Q: The target is a retroviral aspartyl protease from Chloroflexota, possibly one domain of it: MGTFTVSLTVGNLETGATETVNALVDTGATYSMIPASVLERIGITPTRSRRLRIASGERVERQTALAFFETEGYEGEARVVFGPEGLYLLGATALEDMLLVVDPVSKRLVPEESLLT

The starting nanobody, numbered sequentially, is: QVQLQESGGGLVQPGGSLRLSCAASGDFSSDYAMGWYRQAPGHQRELVAVKNSEGLTHYTESVKGRFTISRDNARKMVYLQMNSLKPEDTAVYYCNANNRLRRGRRVRLDAYWGQGTQVTVSS

Computed backbone of the complex, before any changes:
């Protein structure tokens, strides 16, 4: 379940084209999910399908690709799911690759290194 | 640091043409991917065209066949030739430079933006 939103830049790893969105931070989601229309506008094409469990418990097949992610000056690359309009999720694998964690007290993203020290 | 300065915007009639220019200065490198984005009032900034350091291009669907991105690395210039302009092309056009760098992180994007140049397509 997400607790707050952040400004998230999503990018095409090949061309460098980007688009910035507001995404809900959701550590319960393995993969980030961005509307297919956004990913297509910046030229990201599907490379692999994945079977995902949706809220009903049903398993569905969704298209995915690798994408660039940036928020608050921290960057990474991770698999993104081509999702429905209106759903913007920043998930666990993207956060992990960016070395960011959720600070539940302040409801913000902080660098993993600041929590370990 | 990279500075980007756009020019060439203006008022043009539908069907007309404009050529936008972007001059890069500072620590600019030919390794940067260069792009044009636009933002109309009430809309988010959207990609128009990008050309990476290897010459790979991508255009948003609404401009394919009408717009051409080009670059002159020796002069540190990027251009957007806009033909067959339509009212829906009205926006502020921004030049962008970005690259992928590794600085103690897995992937780093240095992204620089110009201040923008207005393009208005109206009769």
């Amino acid at each position: 379940m997400g607790t707050f939103t952040v400004s998230l830049t999503v990018g095409n790893l090949e061309t460098g084209a980007t688009e910035t969105v507001n995404a809900l931070v959701d550590t319960g989601a393995t993969y980030s999910m961005i509307p297919a229309s956004v990913l297509e506008r910046i030229g990201i094409t599907p490379t692999r399908s994945r079977r995902l469990r949706i809220a009903s418990g049903e398993r569905v097949e969704r298209q995915t690709a690798l994408a660039f992610f940036e928020t608050e000056g921290y960057e990474g690359e991770a698999r993104v799911v081509f999702g429905p309009e209106g759903l913007y999720l920043l998930g666990a694998t993207a956060l992990e690759d960016m070395l960011l964690v959720v600070d539940p007290v302040s409801k913000r993203l902080v660098p993993e290194e600041s929590l370990l020290t | 640091q990279v500075q980007l300065q756009e020019s060439g915007g203006g008022l043009v009639q539908p069907g007309g043409s404009l050529r936008l220019s972007c001059a890069a200065s500072g620590d600019f490198s030919s390794d940067y991917a260069m792009g044009w984005y636009r933002q109309a009032p009430g809309h988010q900034r959207e990609l128009v065209a990008v050309k990476n350091s290897e010459g790979l291009t991508h255009y948003t669907e609404s401009v394919k066949g009408r717009f051409t991105i080009s670059r002159d690395n020796a002069r540190k210039m990027v251009y957007l030739q806009m033909n067959s302009l339509k009212p829906e092309d009205t926006a502020v056009y921004y030049c962008n430079a970005n690259n992928r760098l590794r600085r103690g992180r897995r992937v780093r994007l240095d992204a620089y933006w110009g201040q923008g140049t207005q393009v208005t397509v109206s009769s």

All structures and binding effects here are computed, and none has been tested experimentally.

What happens when the nanobody changes leucine 56 to histidine in CDR2 and arginine 100 to tyrosine in CDR3?

A: Predicted stability is about the same, so neither swap is kept. The pose shifts, and position 56 trades packing on the target's Thr15 for packing and a backbone hydrogen bond at Glu14. Position 100 leaves the target's Leu13 for Thr18 and Phe68.

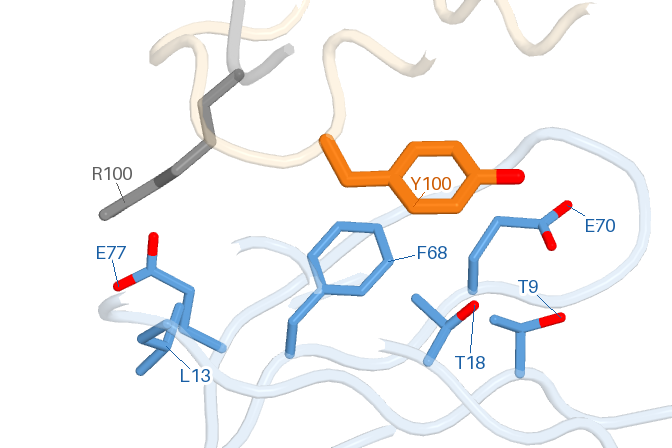
Arginine 100 to tyrosine near Leu13, Thr18 and Phe68, with the old side chain gray, the new one orange and target residues blue. Only one of the repeated predictions is pictured each time, with dashes for its possible hydrogen bonds; the text follows the consensus of the predictions, so the two can differ.

Q: What about valine 107 to asparagine in CDR3?

A: The complex is predicted to be about as stable, and valine stays. Val107 packs against the target's Phe68 and Glu77, while asparagine only grazes Glu75 in a shifted pose. The contacts don't explain why this costs so little.

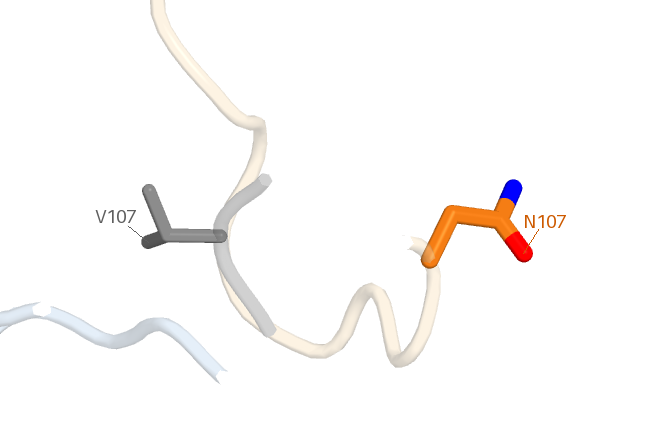
Valine 107 to asparagine, with the old binder overlaid on the new pose and no target residue near enough to draw.

Q: And leucine 56 to tryptophan?

A: This is predicted to destabilize the complex and is dropped. Leucine rests on the target's Thr15, but with tryptophan no reliable binding arrangement emerges. The large ring may be hard to accommodate against this loop.

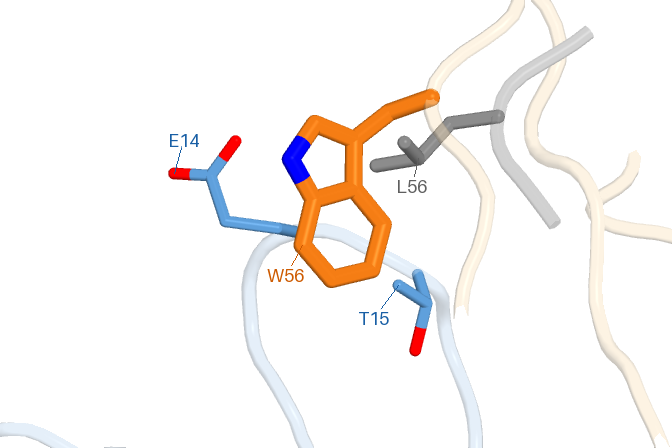
Leucine 56 to tryptophan beside the target's Glu14 and Thr15.

Q: How do serine 29 to threonine in CDR1 and leucine 109 to arginine in CDR3 fare?

A: Together they are predicted to stabilize the complex, and both enter the working design. Neither residue at 29 holds a lasting target contact. Arg109 keeps leucine's packing on the target's Phe68 and its main-chain hydrogen bond to Glu75. A positive charge may suit that acidic neighborhood, but neither swap can be credited alone.

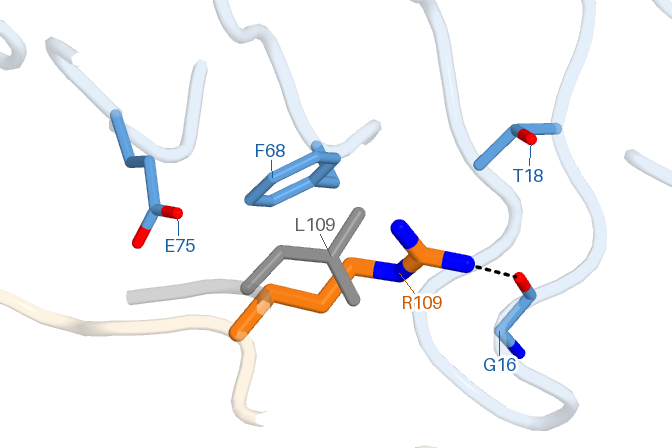
Leucine 109 to arginine among the target's Gly16, Thr18, Phe68 and Glu75.

Q: What does asparagine 99 to arginine do in CDR3?

A: It is predicted to stabilize the complex greatly and joins the working design. Neither side chain contacts the target consistently, so the effect seems indirect, perhaps through loop shape or overall charge. Elsewhere, the binder's Asn52 gains packing on Thr15, Asn98 a hydrogen bond to the Gly16 backbone, and Arg105 a salt bridge with Glu112.

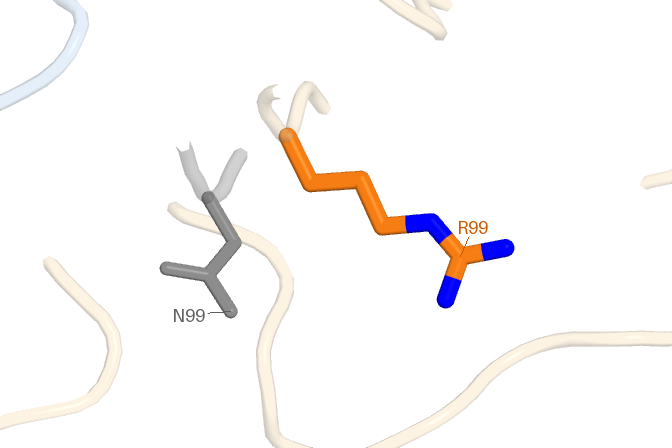
Asparagine 99 to arginine, with no target residue near enough to draw.

Q: And valine 107 to proline?

A: A large destabilization is predicted, so valine remains. In the working design, Val107 packs on the target's Glu75 and makes a backbone-to-backbone hydrogen bond with it. Proline keeps the packing but loses the bond, plausibly because it has no amide hydrogen to donate. The binder's Arg105 also loses its contacts with Leu99 and Glu112.

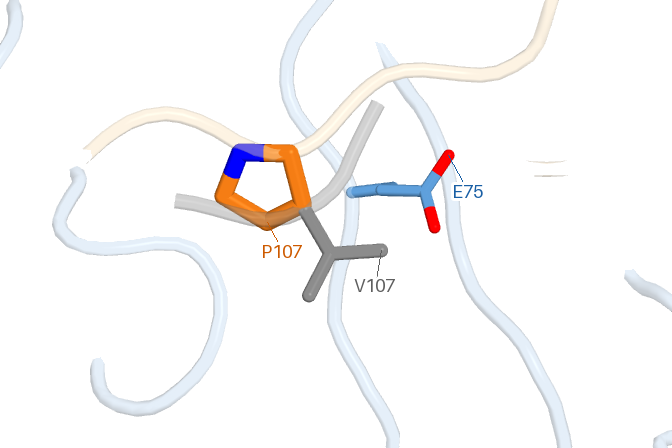
Valine 107 to proline next to the target's Glu75.

Q: What about valine 50 to arginine in CDR2 with arginine 105 to lysine in CDR3?

A: The pair is predicted to destabilize the complex severely and is discarded. Val50 packs on the target's Thr15 and Ala17, while Arg105 lies against Leu99 and pairs with Glu112. The variant has no dependable pose. A long, charged residue may fit poorly at 50, though either swap could be responsible.

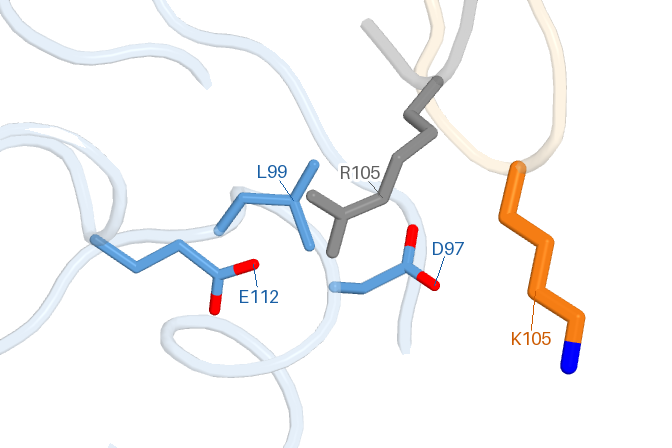
Arginine 105 to lysine, overlaid on the earlier design's pose, near the target's Asp97, Leu99 and Glu112.

Q: How does arginine 106 to isoleucine fare in the same loop?

A: It is predicted to destabilize the complex, and arginine stays. Arg106 packs on the target's Tyr74 and Leu99, hydrogen-bonds to the backbone of Met98 and Leu99, and forms a salt bridge with Glu113. Isoleucine keeps none of this, perhaps for lack of reach and a polar tip.

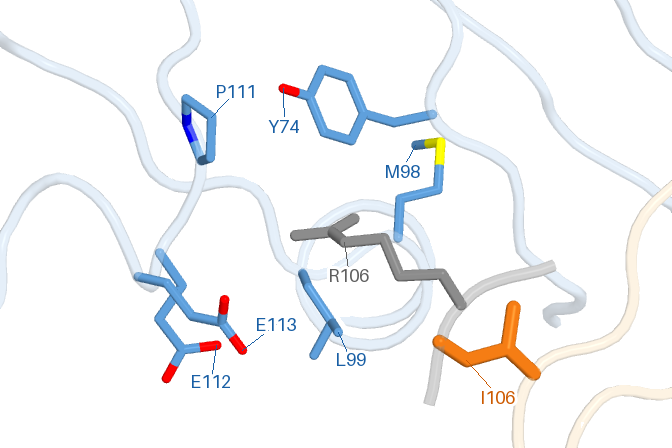
Arginine 106 to isoleucine near the target's Tyr74, Met98, Leu99 and Glu113.

Q: And alanine 33 to lysine in CDR1?

A: The prediction is a strongly destabilized complex, so the swap is dropped. Alanine just brushes the target's Thr15. Lysine hydrogen-bonds to the Gly16 backbone, but the pose moves, and the binder's Val50 and Asn52 lose Thr15, with Asn52 also releasing Glu14. Even a new salt bridge from framework Glu46 to the target's Arg41 apparently cannot compensate.

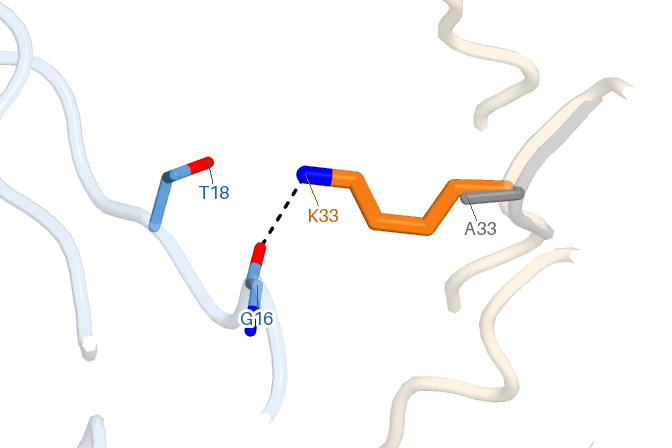
Alanine 33 to lysine near the target's Gly16 and Thr18, with the old binder overlaid on the new pose.

Q: What does arginine 105 to phenylalanine do?

A: It is predicted to destabilize the complex and is not kept. The uncharged ring cannot replace the salt bridge to the target's Glu112, and the packing on Leu99 goes too. The binder's Val107 and Arg109 also lose contacts with Glu75, suggesting a wider loosening of CDR3.

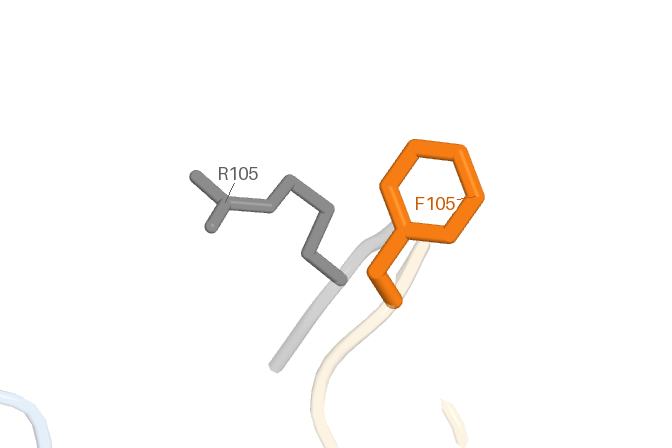
Arginine 105 to phenylalanine, with the old binder overlaid on the new pose and no target residue near enough to draw.

Q: What about arginine 100 to isoleucine?

A: This swap is predicted to stabilize the complex and enters the working design. A salt bridge to the target's Glu77 gives way to light contact with Leu13, Gly16 and Phe68, a largely nonpolar patch. The benefit may come from resettling: the binder's Gln44 gains a hydrogen bond to the Thr20 backbone, and Asn98 moves its bond from Gly16 to Thr15, though Arg105 leaves Leu99.

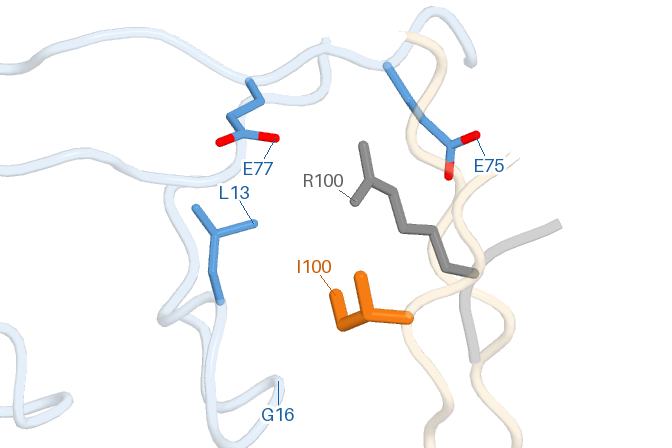
Arginine 100 to isoleucine near the target's Leu13, Gly16, Glu75 and Glu77.

Q: And leucine 56 to proline?

A: Proline is predicted to destabilize the complex, so leucine stays. Leu56 now packs on the target's Glu14 and Thr15, while proline reaches only Glu14. Its short ring may cover less surface or constrain CDR2 awkwardly.

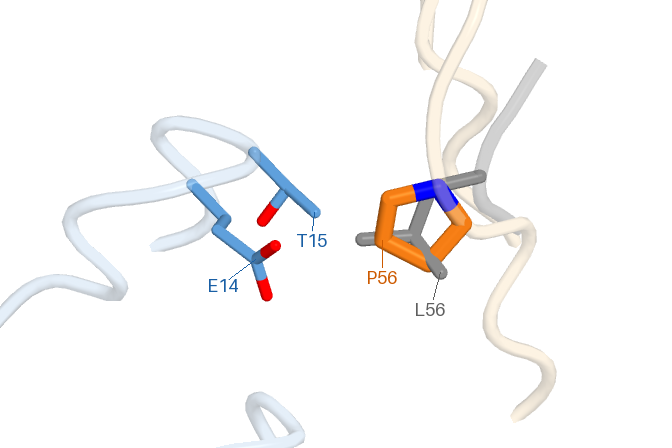
Leucine 56 to proline beside the target's Glu14 and Thr15.

Q: How about leucine 56 to aspartate?

A: A sharp destabilization is predicted, and the swap is dropped. Aspartate keeps no lasting contact with the target's Glu14 or Thr15. It offers little nonpolar surface, and Glu14 probably repels its negative charge.

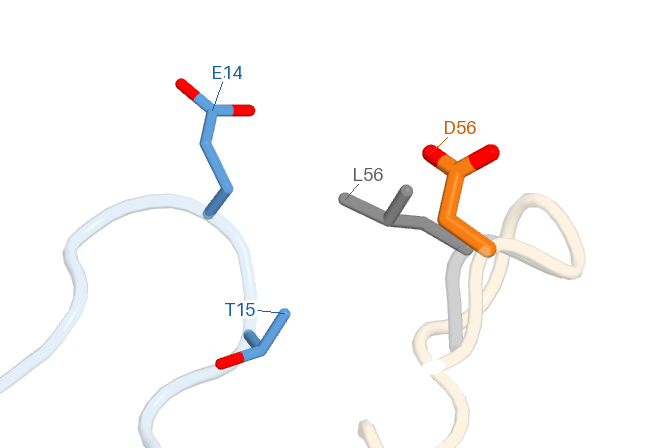
Leucine 56 to aspartate beside the target's Glu14 and Thr15.

Q: What happens with leucine 56 to asparagine plus valine 107 to alanine?

A: They are predicted to destabilize the complex greatly, and neither is kept. Asn56 loses hold of the target's Glu14 and Thr15, while Ala107 only skims Phe68, Gly76 and Glu77, where valine packs. The binder's Arg109 also loses a hydrogen bond to the Gly16 backbone. Thinner packing is a plausible cause, but the two swaps' effects cannot be separated.

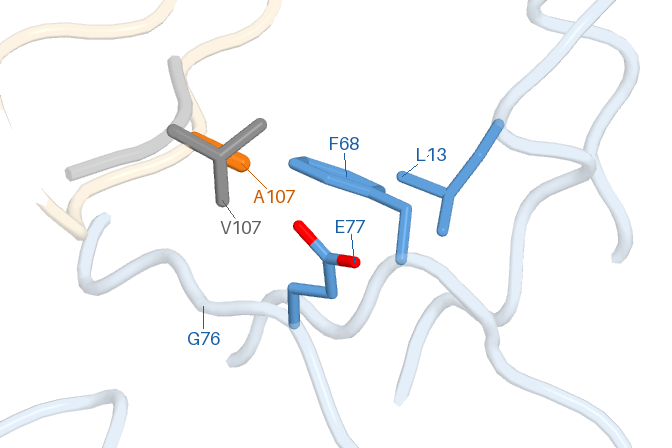
Valine 107 to alanine near the target's Leu13, Phe68, Gly76 and Glu77.

Q: And arginine 106 to tyrosine?

A: Little change in stability is predicted, and arginine remains. Here Arg106 hydrogen-bonds to the target's Asp97 backbone and packs on Leu99, which tyrosine merely grazes. Arginine has no Glu113 salt bridge to lose in this working design, which may be why replacing it costs less than in the isoleucine round.

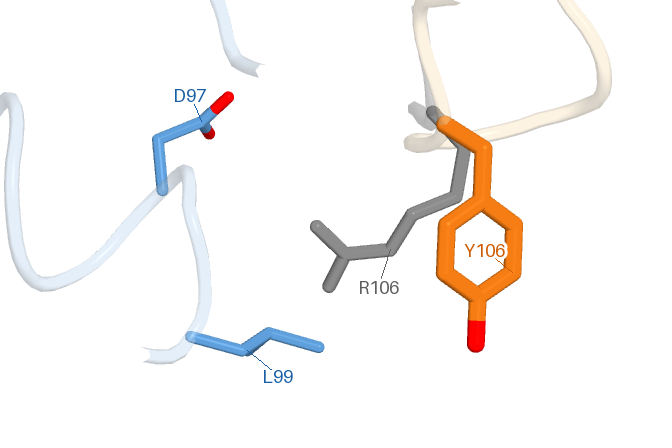
Arginine 106 to tyrosine near the target's Asp97 and Leu99.

Q: What about histidine 58 to serine in CDR2 with arginine 102 to histidine in CDR3?

A: This combination is predicted to destabilize the complex heavily and is set aside. His58 hydrogen-bonds to the backbone of the target's Arg41 and Gly43 and packs on Ile42 and Gly43, at the end of a helix. Serine, probably too short, loses all of this. At 102, a salt bridge with the target's Glu77 becomes a hydrogen bond. Either change could contribute.

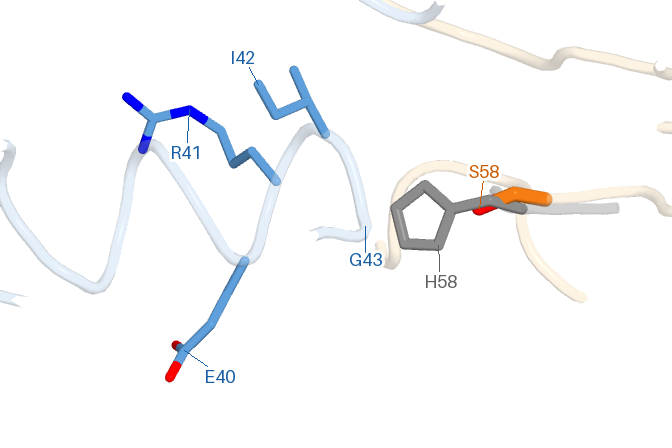
Histidine 58 to serine near the target's Glu40, Arg41, Ile42 and Gly43.

Q: How do valine 50 to isoleucine and, in CDR3, arginine 108 to tyrosine fare?

A: They leave predicted stability essentially unchanged and are not adopted. Ile50 keeps the packing on the target's Thr15 and adds Ala17. Tyr108 lies against Glu75 as arginine does, suggesting that this contact need not be charged.

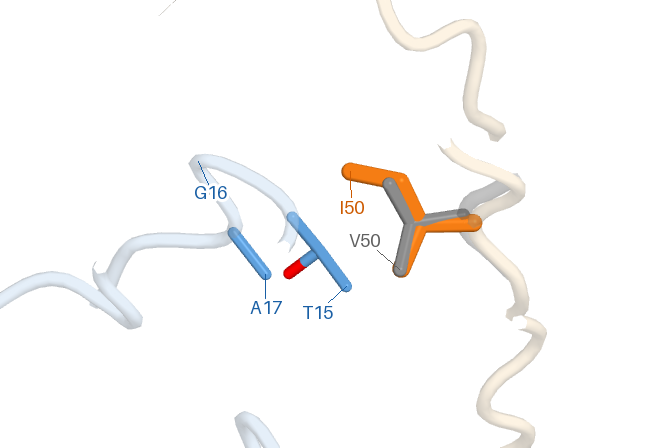
Valine 50 to isoleucine near the target's Thr15, Gly16 and Ala17.

Q: And arginine 109 to aspartate?

A: It is predicted to destabilize the complex markedly, so arginine stays. Arg109 hydrogen-bonds to the target's Gly16 backbone, packs on Thr18 and Phe68, and bonds to Glu75 through its own backbone. Aspartate loses these contacts, the pose shifts, and the binder's Arg102 parts from Glu77. Unlike leucine or arginine, it is short and acidic, probably a poor match beside Phe68 and Glu75.

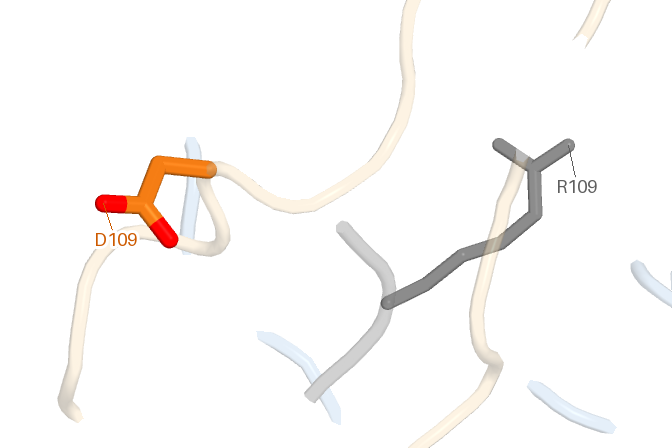
Arginine 109 to aspartate, with the old binder overlaid on the new pose and no target residue near enough to draw.

Q: What about leucine 56 to isoleucine?

A: Predicted stability holds about level, and leucine is retained. Isoleucine packs on the target's Glu14 but not Thr15. Proline loses the same contact and fares worse, so leucine-like bulk or backbone freedom may matter more than touching Thr15.

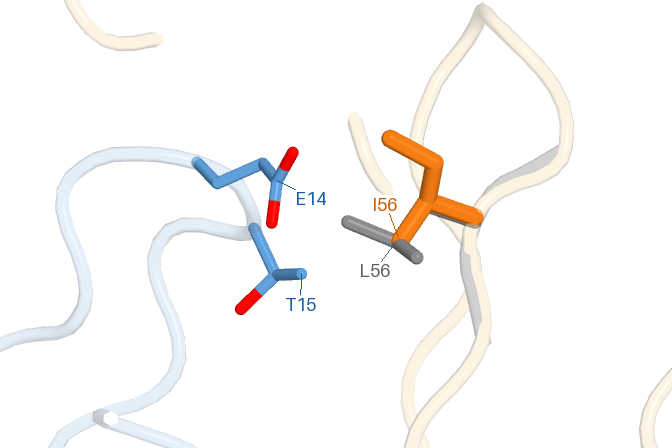
Leucine 56 to isoleucine beside the target's Glu14 and Thr15.

Q: Where does that leave the design?

A: The best design carries serine 29 to threonine, asparagine 99 to arginine, arginine 100 to isoleucine and leucine 109 to arginine. It is predicted to form a far more stable complex than the starting nanobody, with a confidently modeled interface.

Its sequence is: QVQLQESGGGLVQPGGSLRLSCAASGDFTSDYAMGWYRQAPGHQRELVAVKNSEGLTHYTESVKGRFTISRDNARKMVYLQMNSLKPEDTAVYYCNANRILRRGRRVRRDAYWGQGTQVTVSS

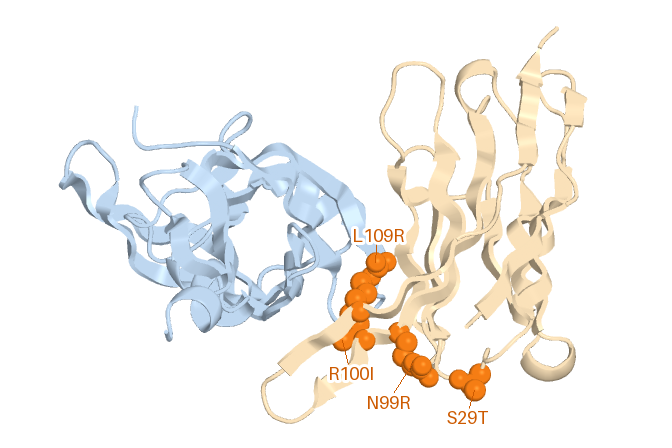
The final complex, with the target pale blue, the binder pale orange and side chains that differ from the start as orange spheres.

Q: What does this target want from a binder?

A: The predictions favor a close fit along the target's stretch from Glu14 to Thr20. The binder's Tyr37, Gln44, Asn52 and Asn98 hydrogen-bond to its backbone, while Leu47, Val50 and Leu56 supply nonpolar packing. A small residue at 33, valine or isoleucine at 50, and leucine or isoleucine at 56 suit this face. His58 holds the nearby helix end, though it is never changed alone.

In CDR3, they favor arginine at 99 and 105, apparently for indirect reasons in the final design, and isoleucine over arginine at 100. Arg102 pairs with the target's Glu77, Val107 covers Phe68, and Arg109 spans Gly16, Thr18, Phe68 and Glu75. Positions 106 and 108 appear to tolerate tyrosine.

The predictions argue against aspartate at 56 or 109, proline at 56 or 107, tryptophan at 56, lysine at 33, phenylalanine at 105, and isoleucine at 106 where arginine has a salt bridge to lose.